# Fitting an antibody to a YolD-like protein

The antibody covers a surface of the YolD-like protein from Bacillales made up of two strands, the short proline-alanine turn that joins them, and neighbouring loops and helices bearing acidic and aromatic side chains. Every structure and every effect on binding described here is computed, not measured.

Target: MRQLNLFELEFEQHQPKFQLMDTVKVILIDEQLDSETYHYRKFYEAHIINKAGEITNIHISPAGVTYEVDIYGAKYYLLEEELI

Starting antibody Fv: VH: EVQLLESGGGLVQPGGSLRLSCAASGFTVSSRAMSWVRQAPGKGLEWVSSIQSRSGATYYADSVKGRFTISRDNSKNTLYLQMNSLRAEDTAVYYCARFDPFYFPGPYYMDVWGQGTTVTVSS VL: QAVLTQPASLSASPGASASLTCTLRSGISVGGYGIYWYQQKPGSPPQYLLRYFSDSIKQQGSGVPSRFSGSKDASANAGILLISGLQSEDEADYYCMIDTDTHFVFGGGTKLTVL

Backbone model:
């Protein structure tokens, strides 16, 4: 029997945090955790920060989950860490 | 500047083990999903494994599942691939790759690749 | 049966166009997948070129010339990489890729020769 190491124990198969039609709020991700995403939203899409929207599509891949969010009639593509 | 540098390749006998490292610079390794992709001599690309950024969920190609383990050490900003029960068909150049998360509809793509490290499994 | 099938090689003349196909296995429809394309030159790691889902859902990699474009041929169940105005530096191996919820899958690759 192969013993799991501590790094393997940190990770589980990921389930989406949100469902279709959920209302979510966009937050600005912590710059220290993800500087590239922080600067992209702040520079190009600052107007959606702190806005609410509805989940209209969910894409699941081995790289992660991406949400399509309708915010006042426009579609945005956000990480789970960018939504509450 | 974002860079990835693989190391730890070498010659190993069938049934042996080897751990590959991928040192990341210019970004925090846990801020992006990461993958290992291999290429056997004269052959095409084969996705091996991915680890998701924040959740840390892991995914494996069927050919390596149960034998290989992807992990990362955030204090060293390094991605690992632990390879056990190695077989001749595991002989390849192993690349690590970073995913760019999305700014458009659709999933992630591998935007930054390392130069590769060579694993040879031979008796 | 391979999930993605690419011809092993293709030749085309400088200045011409090359059309590289990536055919999905029977039972999997190209219409449901984004098709990702990578270029690899000898001795180098792959480089991302572009992805194509539809004309409204596509993305060009950073620094990738506009003469590279993606499309689909639904009747052939295939993704297409079009390279127009072929230049000698376009001689390379080209790989398609798709994703599912649990796997990334590459095609076998096409060696493009520019003669």
């Amino acid at each position: 029997m192969r013993q799991l190491n501590l790094f393997e124990l940190e990770f589980e198969q990921h389930q989406p945090k949100f469902q279709l039609m959920d209302t979510v709020k966009v937050i600005l991700i912590d710059e220290q955790l993800d500087s590239e995403t922080y600067h992209y939203r702040k520079f190009y899409e600052a107007h959606i920060i702190n806005k609410a929207g509805e989940i209209t599509n969910i894409h699941i891949s081995p790289a992660g989950v991406t949400y399509e969010v309708d915010i006042y009639g426009a579609k945005y593509y956000l990480l789970e860490e960018e939504l509450i | 500047e974002v860079q990835l540098l693989e190391s730890g390749g070498g010659l190993v006998q069938p049934g042996g083990s080897l751990r590959l490292s991928c040192a990341a610079s210019g970004f925090t390794v846990s801020s992006r999903a990461m993958s290992w992709v291999r290429q056997a001599p004269g052959k095409g690309l084969e996705w091996v494994s991915s680890i998701q950024s924040r959740s840390g969920a892991t995914y494996y190609a069927d050919s390596v599942k149960g034998r290989f383990t992807i992990s990362r050490d955030n204090s060293k900003n390094t991605l690992y691939l632990q390879m056990n029960s190695l077989r001749a068909e595991d002989t390849a150049v192993y690349y690590c790759a970073r995913f760019d998360p999305f700014y458009f509809p659709g999933p992630y793509y591998m935007d930054v690749w390392g130069q590769g490290t060579t694993v040879t499994v031979s008796s | 049966q391979a999930v993605l099938t690419q011809p092993a090689s293709l030749s085309a003349s400088p200045g011409a166009s090359a059309s590289l196909t990536c055919t999905l296995r029977s039972g999997i429809s190209v219409g449901g997948y984004g098709i990702y394309w990578y270029q690899q030159k000898p001795g180098s790691p792959p480089q991302y070129l572009l992805r194509y889902f539809s004309d409204s859902i596509k993305q060009q990699g950073s620094g990738v010339p506009s003469r590279f474009s993606g499309s689909k041929d639904a009747s052939a169940n295939a993704g297409i990489l079009l390279i127009s105005g072929l230049q000698s530096e376009d001689e390379a191996d080209y790989y398609c890729m798709i994703d599912t919820d649990t796997h990334f899958v590459f095609g076998g690759g096409t060696k493009l020769t520019v003669l």

Residues are numbered sequentially along each chain. H: and L: mark the antibody's heavy and light chains, and target residues have no prefix.

At the start, H:A33, H:W47, H:S50, H:Q52, H:F99 and L:F104 are among the residues surrounding the turn at P62 and A63, while heavy-chain arginines pair with D34, E36 and E81. Each mutant adds one swap to the best design so far and is compared with it. Only improvements are carried forward.

## 1. H:Q52->L

In CDR-H2, H:Q52 hydrogen-bonds to the backbone of S61 and P62 and lies against P62, A63 and G64. The leucine mutant is predicted to bind far more weakly. It cannot be placed reliably on the target, so its contacts are unknown. Leucine has no amide, and losing those backbone bonds is the likely cost.

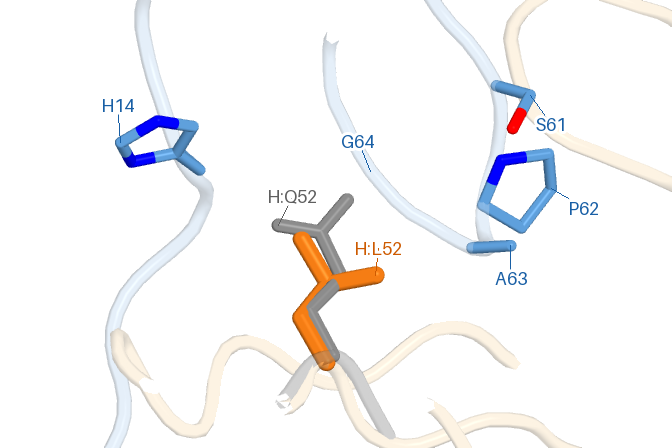
H:Q52->L overlaid on the earlier pose, with the old side chain gray, the new one orange, and target residues H14 and S61 to G64 blue. Dashes in these pictures mark polar contacts in a single prediction; the text follows the consensus of the predictions, so the two can differ.

## 2. L:F104->M

The ring of L:F104, in CDR-L3, rests against P62 and A63. With methionine, predicted binding is reduced. The new side chain keeps P62 but loses A63, suggesting that a flexible chain covers the turn less well than a flat ring.

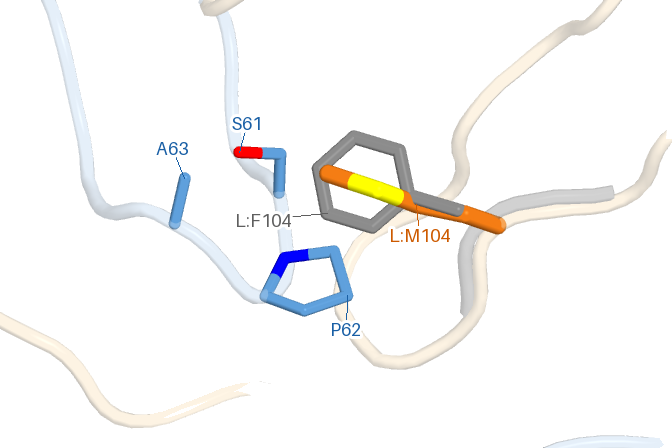
L:F104->M beside S61, P62 and A63, with the earlier antibody overlaid on the mutant's pose.

## 3. H:S53->D

H:S53 in CDR-H2 only grazes E81. The aspartate mutant ranks worse. Its position on the target is uncertain, but repulsion between the new carboxylate and E81 is a plausible cause.

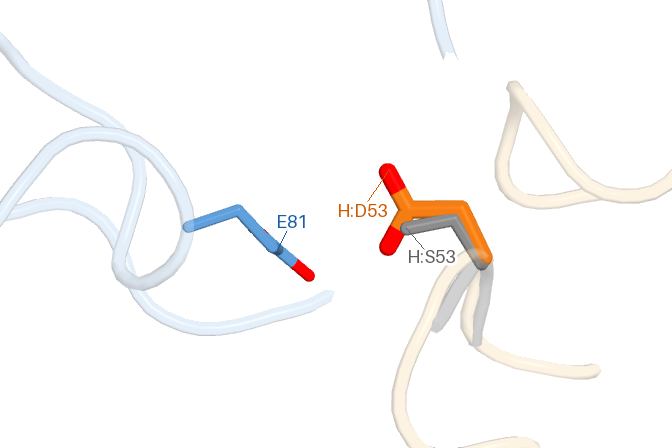
H:S53->D near E81, overlaid on the earlier pose.

## 4. H:G106->P

H:G106 sits between two prolines in CDR-H3 and makes no lasting contact with the target. A third proline is predicted to strengthen binding, and the swap is kept. H:P106 merely brushes H59, so the benefit may come from stiffening the loop in a shape that suits the target.

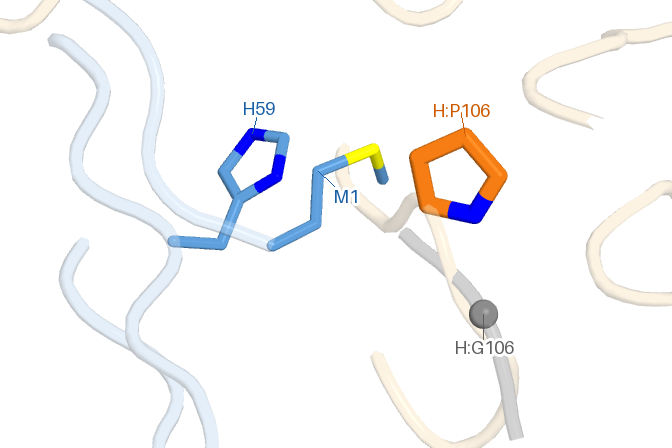
H:G106->P with target residues M1 and H59.

## 5. L:T102->R

L:T102 in CDR-L3 lies against H14. With arginine, the design ranks far worse. The new residue meets I60 instead, and the antibody shifts: H:A57 reaches H14, but H:Q52 loses its hold on P62, including the hydrogen bond, and H:R54 leaves L79. The long, charged side chain probably cannot fit without disturbing the grip on the turn.

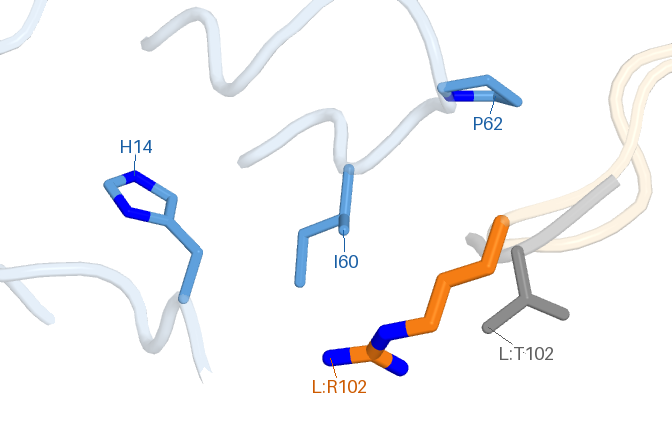
L:T102->R with H14, I60 and P62, the earlier antibody overlaid on the mutant's pose.

## 6. H:A57->N

H:A57 in CDR-H2 has no consistent partner on the target. Predicted binding is improved by asparagine, which joins H:P106 in the best design so far. H:N57 makes light contact with H14. A longer, polar side chain may suit the histidine ring, although so faint a contact is only a partial explanation.

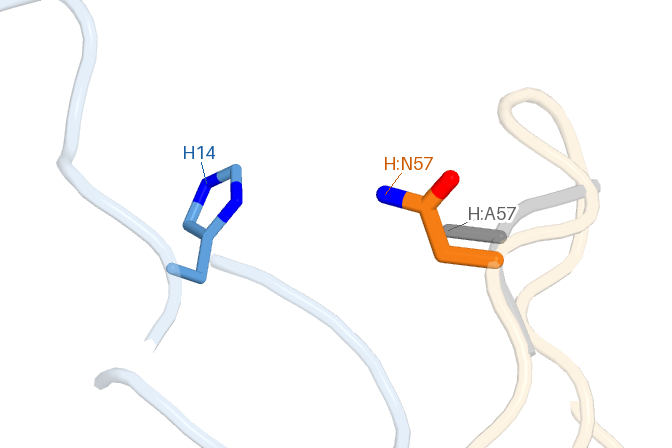
H:A57->N beside target residue H14.

## 7. L:F104->Y

This swap adds a hydroxyl to the light-chain ring that covers P62 and A63. The mutant is predicted to bind more weakly. Tyrosine hydrogen-bonds to S61 and retains P62 but loses A63, while H:F102 trades L78 for T37. As with methionine, poorer coverage of A63 may be responsible.

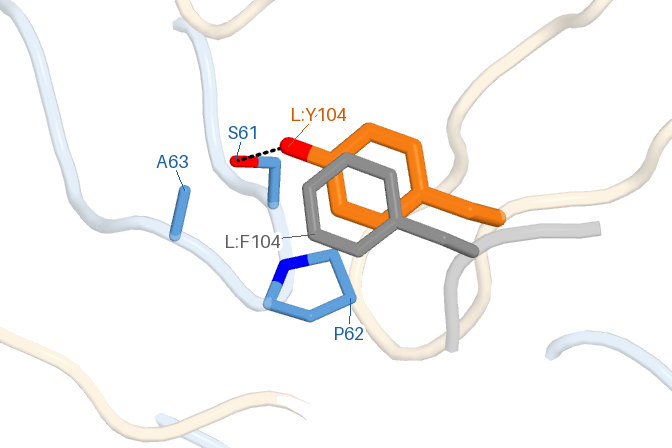
L:F104->Y with S61, P62 and A63.

## 8. L:F53->V

L:F53 in CDR-L2 makes no sustained contact with the target. The valine mutant ranks worse. Valine makes none either, so the contacts do not explain this result.

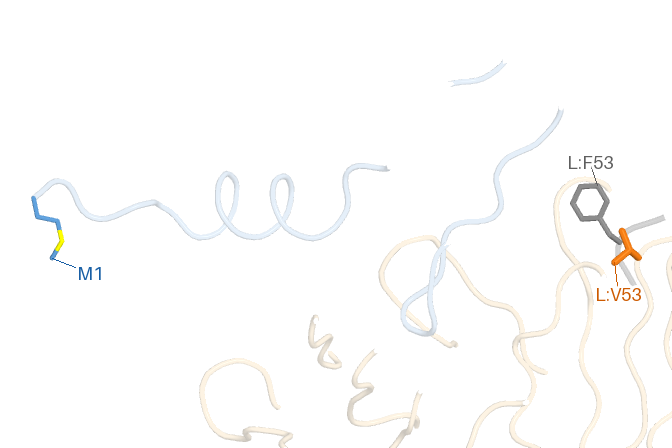
L:F53->V with target residue M1.

## 9. H:R32->Y

H:R32 in CDR-H1 forms a salt bridge with the helical residue E36. Tyrosine is predicted to weaken binding. Its ring leans on E36, and elsewhere H:N57 gains a hydrogen bond and closer contact with H14. These apparently fail to compensate for removing a positive charge from an acidic patch.

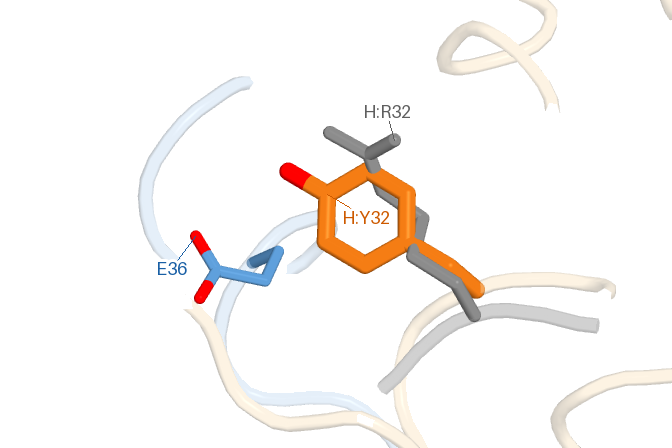
H:R32->Y beside E36.

## 10. H:F102->S

In CDR-H3, H:F102 lies across Y77, L78 and L79. The serine mutant is predicted to bind more tightly and becomes the best design so far. Serine only skims T66, Y77 and L79, but its neighbour H:Y103 gains hydrogen bonds to the backbone of E36 and T37, and H:N57 gains one to H14. Meanwhile, H:R54 loses packing against D34 and L79, and H:Y108 leaves H59. Removing the bulky ring may let the loop settle against the helix. A residue with many contacts can still be worth replacing.

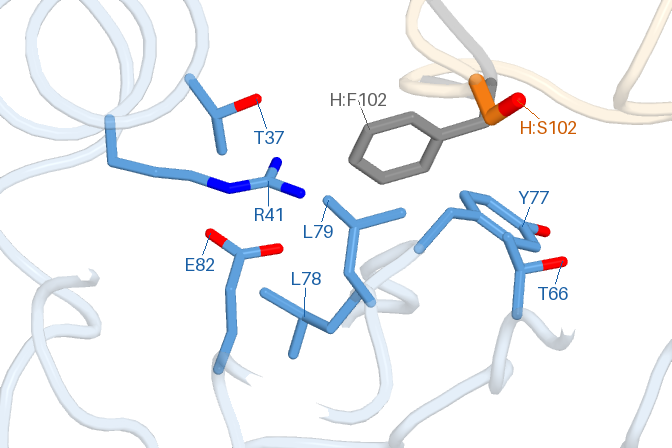
H:F102->S with surrounding residues including T37, T66, Y77, L78 and L79.

## 11. L:F104->Y

The tyrosine swap recurs with H:S102 in place and L:F104 still covering P62 and A63. Predicted binding is again reduced. Tyrosine once more keeps P62, bonds to S61 and gives up A63. H:R54 and H:Y108 gain contacts, but H:N57 loses its bond to H14, H:Y103 its bond to E36, and H:K65 its salt bridge with E10. The same local change in two backgrounds suggests that the hydroxyl itself fits poorly.

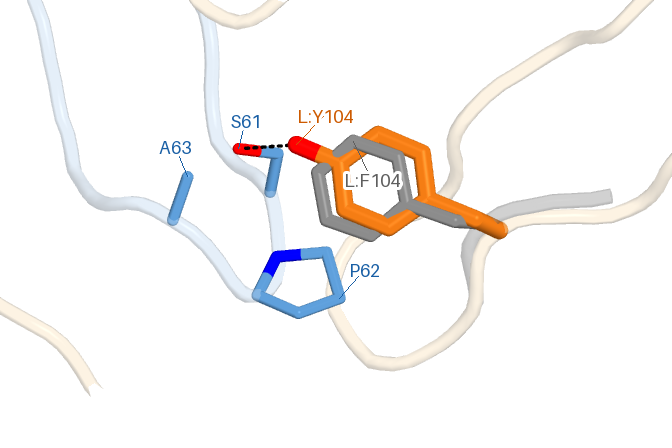
L:F104->Y next to S61, P62 and A63.

## 12. H:Y108->F

H:Y108 in CDR-H3 contacts A63, G64 and T66 and hydrogen-bonds to the backbone of V65. With phenylalanine, predicted binding is essentially unchanged, so tyrosine stays. The new ring lacks that bond but touches H59, S61 and the whole stretch from A63 to T66. Broader packing probably offsets the missing hydroxyl.

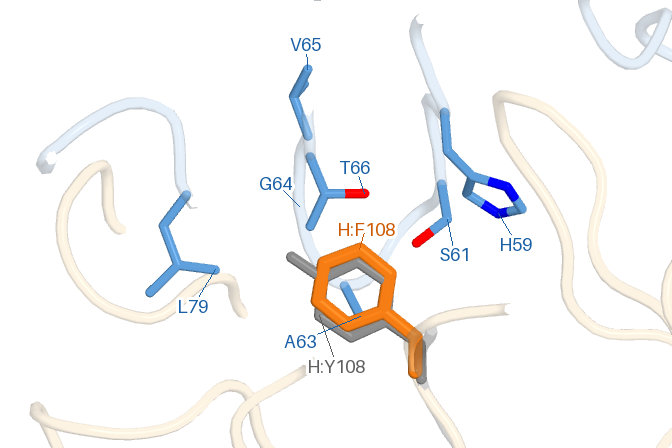
H:Y108->F with H59, S61, A63 to T66, and L79.

## 13. H:F104->D

The heavy chain's own phenylalanine 104, in CDR-H3, makes only glancing contact with Y40. The aspartate mutant ranks about the same and is not kept. Aspartate finds no regular partner. H:S31 and H:R32 gain contacts around D34 and E36, while CDR-H2 loses bonds to P62, E81 and H14. These changes may cancel, with the side chain itself contributing little.

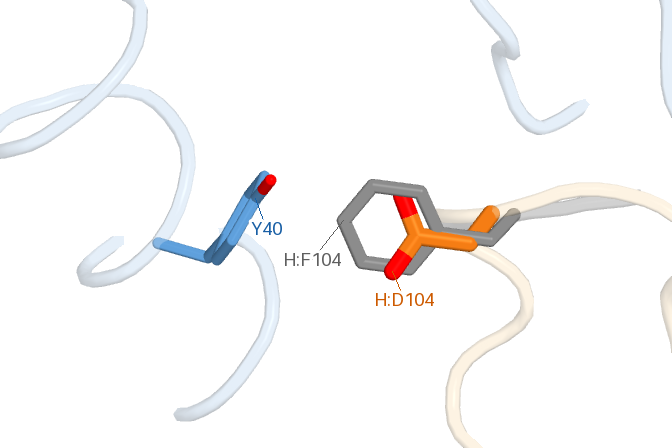
H:F104->D near Y40.

## 14. L:H103->W

L:H103 in CDR-L3 sits against F7, in a loop near the target's N terminus. Tryptophan is predicted to weaken binding. It leaves F7 and scarcely reaches P62. Although H:S31 and H:R98 gain contacts with D34 and E36, H:W47 parts from P62, and H:Q52 and H:N57 lose their bonds to P62 and H14. The larger ring may crowd the residues around the turn.

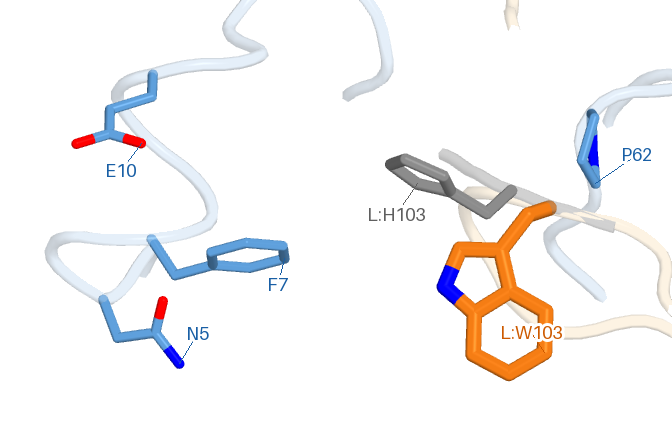
L:H103->W with N5, F7, E10 and P62.

## 15. H:Y108->D

Aspartate replaces the tyrosine that covers A63, G64 and T66 and bonds to the V65 backbone. This mutant ranks worse. H:D108 hydrogen-bonds to H59 and S61 but provides none of the ring's packing. Elsewhere, salt bridges form with D34 and E36, while one with E10 and a backbone bond to T37 disappear. Since phenylalanine is tolerated, the position seems to need a ring more than a hydrogen bond.

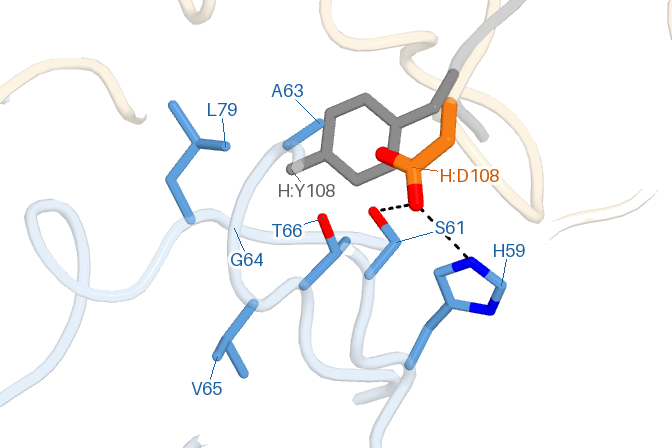
H:Y108->D with H59, S61, A63 to T66, and L79.

## 16. H:A33->V

The methyl group of H:A33, in CDR-H1, meets A63. With valine, predicted binding is sharply reduced. Valine still touches A63, but the antibody moves. H:S31 and H:R54 gain contacts on the acidic patch, whereas H:S50 leaves P62, H:Q52 loses its bond to S61, and H:N57 its bond to H14. There appears to be no room for a branched side chain here.

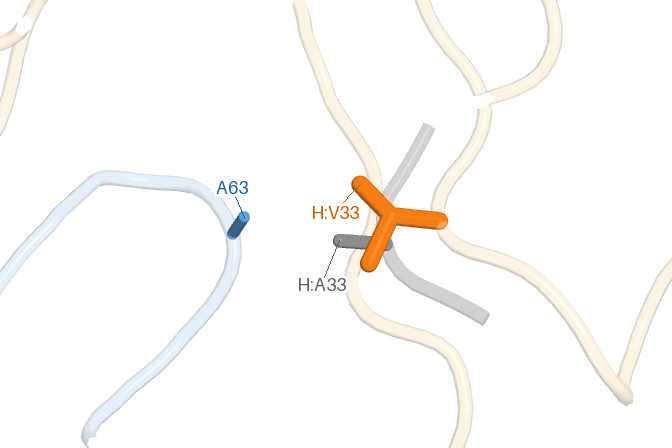
H:A33->V beside A63.

## 17. H:S102->I

H:S102 is in light contact with T66, Y77 and L79. The isoleucine mutant is predicted to bind more weakly, so serine remains. Isoleucine sits more firmly against T66 and L79, yet like phenylalanine it trails serine. Hydrophobic bulk here may hinder the fit of the surrounding loop.

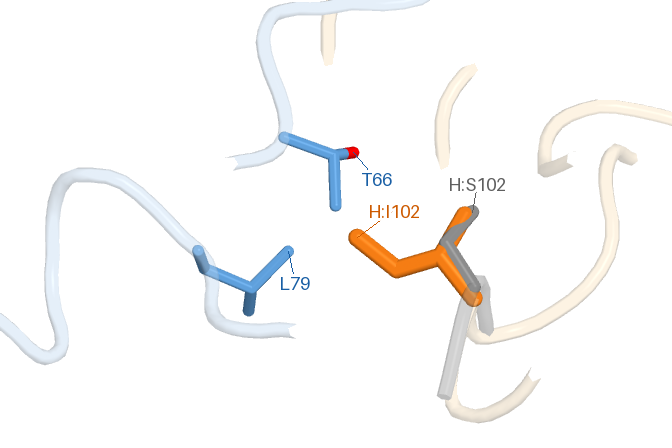
H:S102->I with T66 and L79.

## 18. L:T100->F

L:T100 in CDR-L3 rests on the target's L6. Phenylalanine is predicted to weaken binding greatly. The ring finds no stable contact, and the antibody changes position. H:F104 settles against Y40, but H:Q52 lets go of P62 and H:K65 loses its salt bridge with E10. The ring is probably too large for the space threonine occupies.

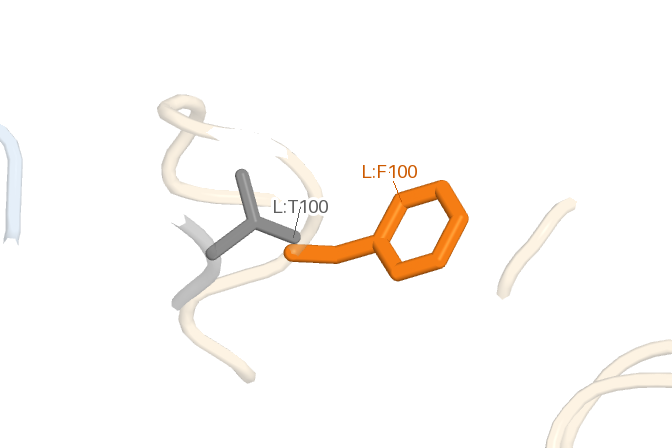
L:T100->F, with the earlier antibody overlaid on the mutant's pose.

## What this target wants from a binder

The best design overall is mutant 10, which carries H:A57->N/H:F102->S/H:G106->P. It ranks far better than the starting antibody, and its interface is predicted with confidence.

Final antibody Fv: VH: EVQLLESGGGLVQPGGSLRLSCAASGFTVSSRAMSWVRQAPGKGLEWVSSIQSRSGNTYYADSVKGRFTISRDNSKNTLYLQMNSLRAEDTAVYYCARFDPSYFPPPYYMDVWGQGTTVTVSS VL: QAVLTQPASLSASPGASASLTCTLRSGISVGGYGIYWYQQKPGSPPQYLLRYFSDSIKQQGSGVPSRFSGSKDASANAGILLISGLQSEDEADYYCMIDTDTHFVFGGGTKLTVL

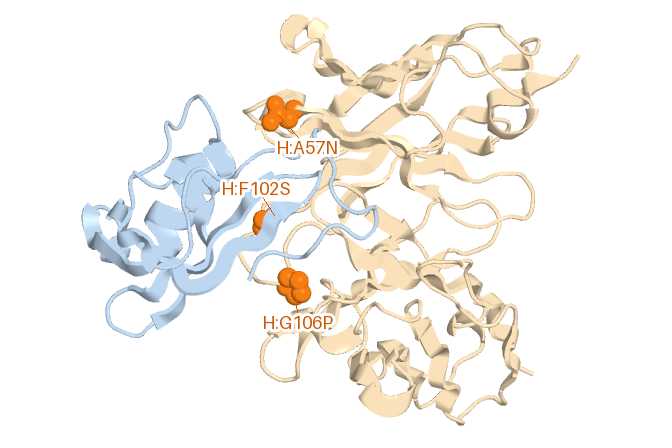
The final complex, with the target pale blue, the antibody pale orange, and side chains that differ from the start as orange spheres.

The predictions favor a close-fitting pocket around P62 and A63, lined in part by H:W47, H:S50 and H:F99. Among the residues tried, it works best with a small alanine at H:33, a glutamine at H:52 to bond with the target's backbone, phenylalanine at L:104, and either tyrosine or phenylalanine at H:108.

Beside this pocket, H:R32 and H:R54 supply positive charge for E36, D34 and E81, and the amide of H:N57 reaches H14. In CDR-H3, the models prefer a rigid proline at H:106 and a small serine at H:102, with H:Y103 bonding to the helix. In CDR-L3, they favor keeping the modestly sized L:T100, L:T102 and L:H103 against L6, E10 and F7, respectively.

The predictions argue against an acidic residue at H:53, against losing the charge at H:32 or the ring at H:108 and, for unclear reasons, against valine at L:53. The largest predicted penalties come from replacing the amide of H:Q52 or adding bulk at H:33, L:100 or L:102. Each of these swaps removes or disturbs that glutamine's backbone bonds, so a new side chain is best judged by what it does to the whole pocket as well as by its own contacts.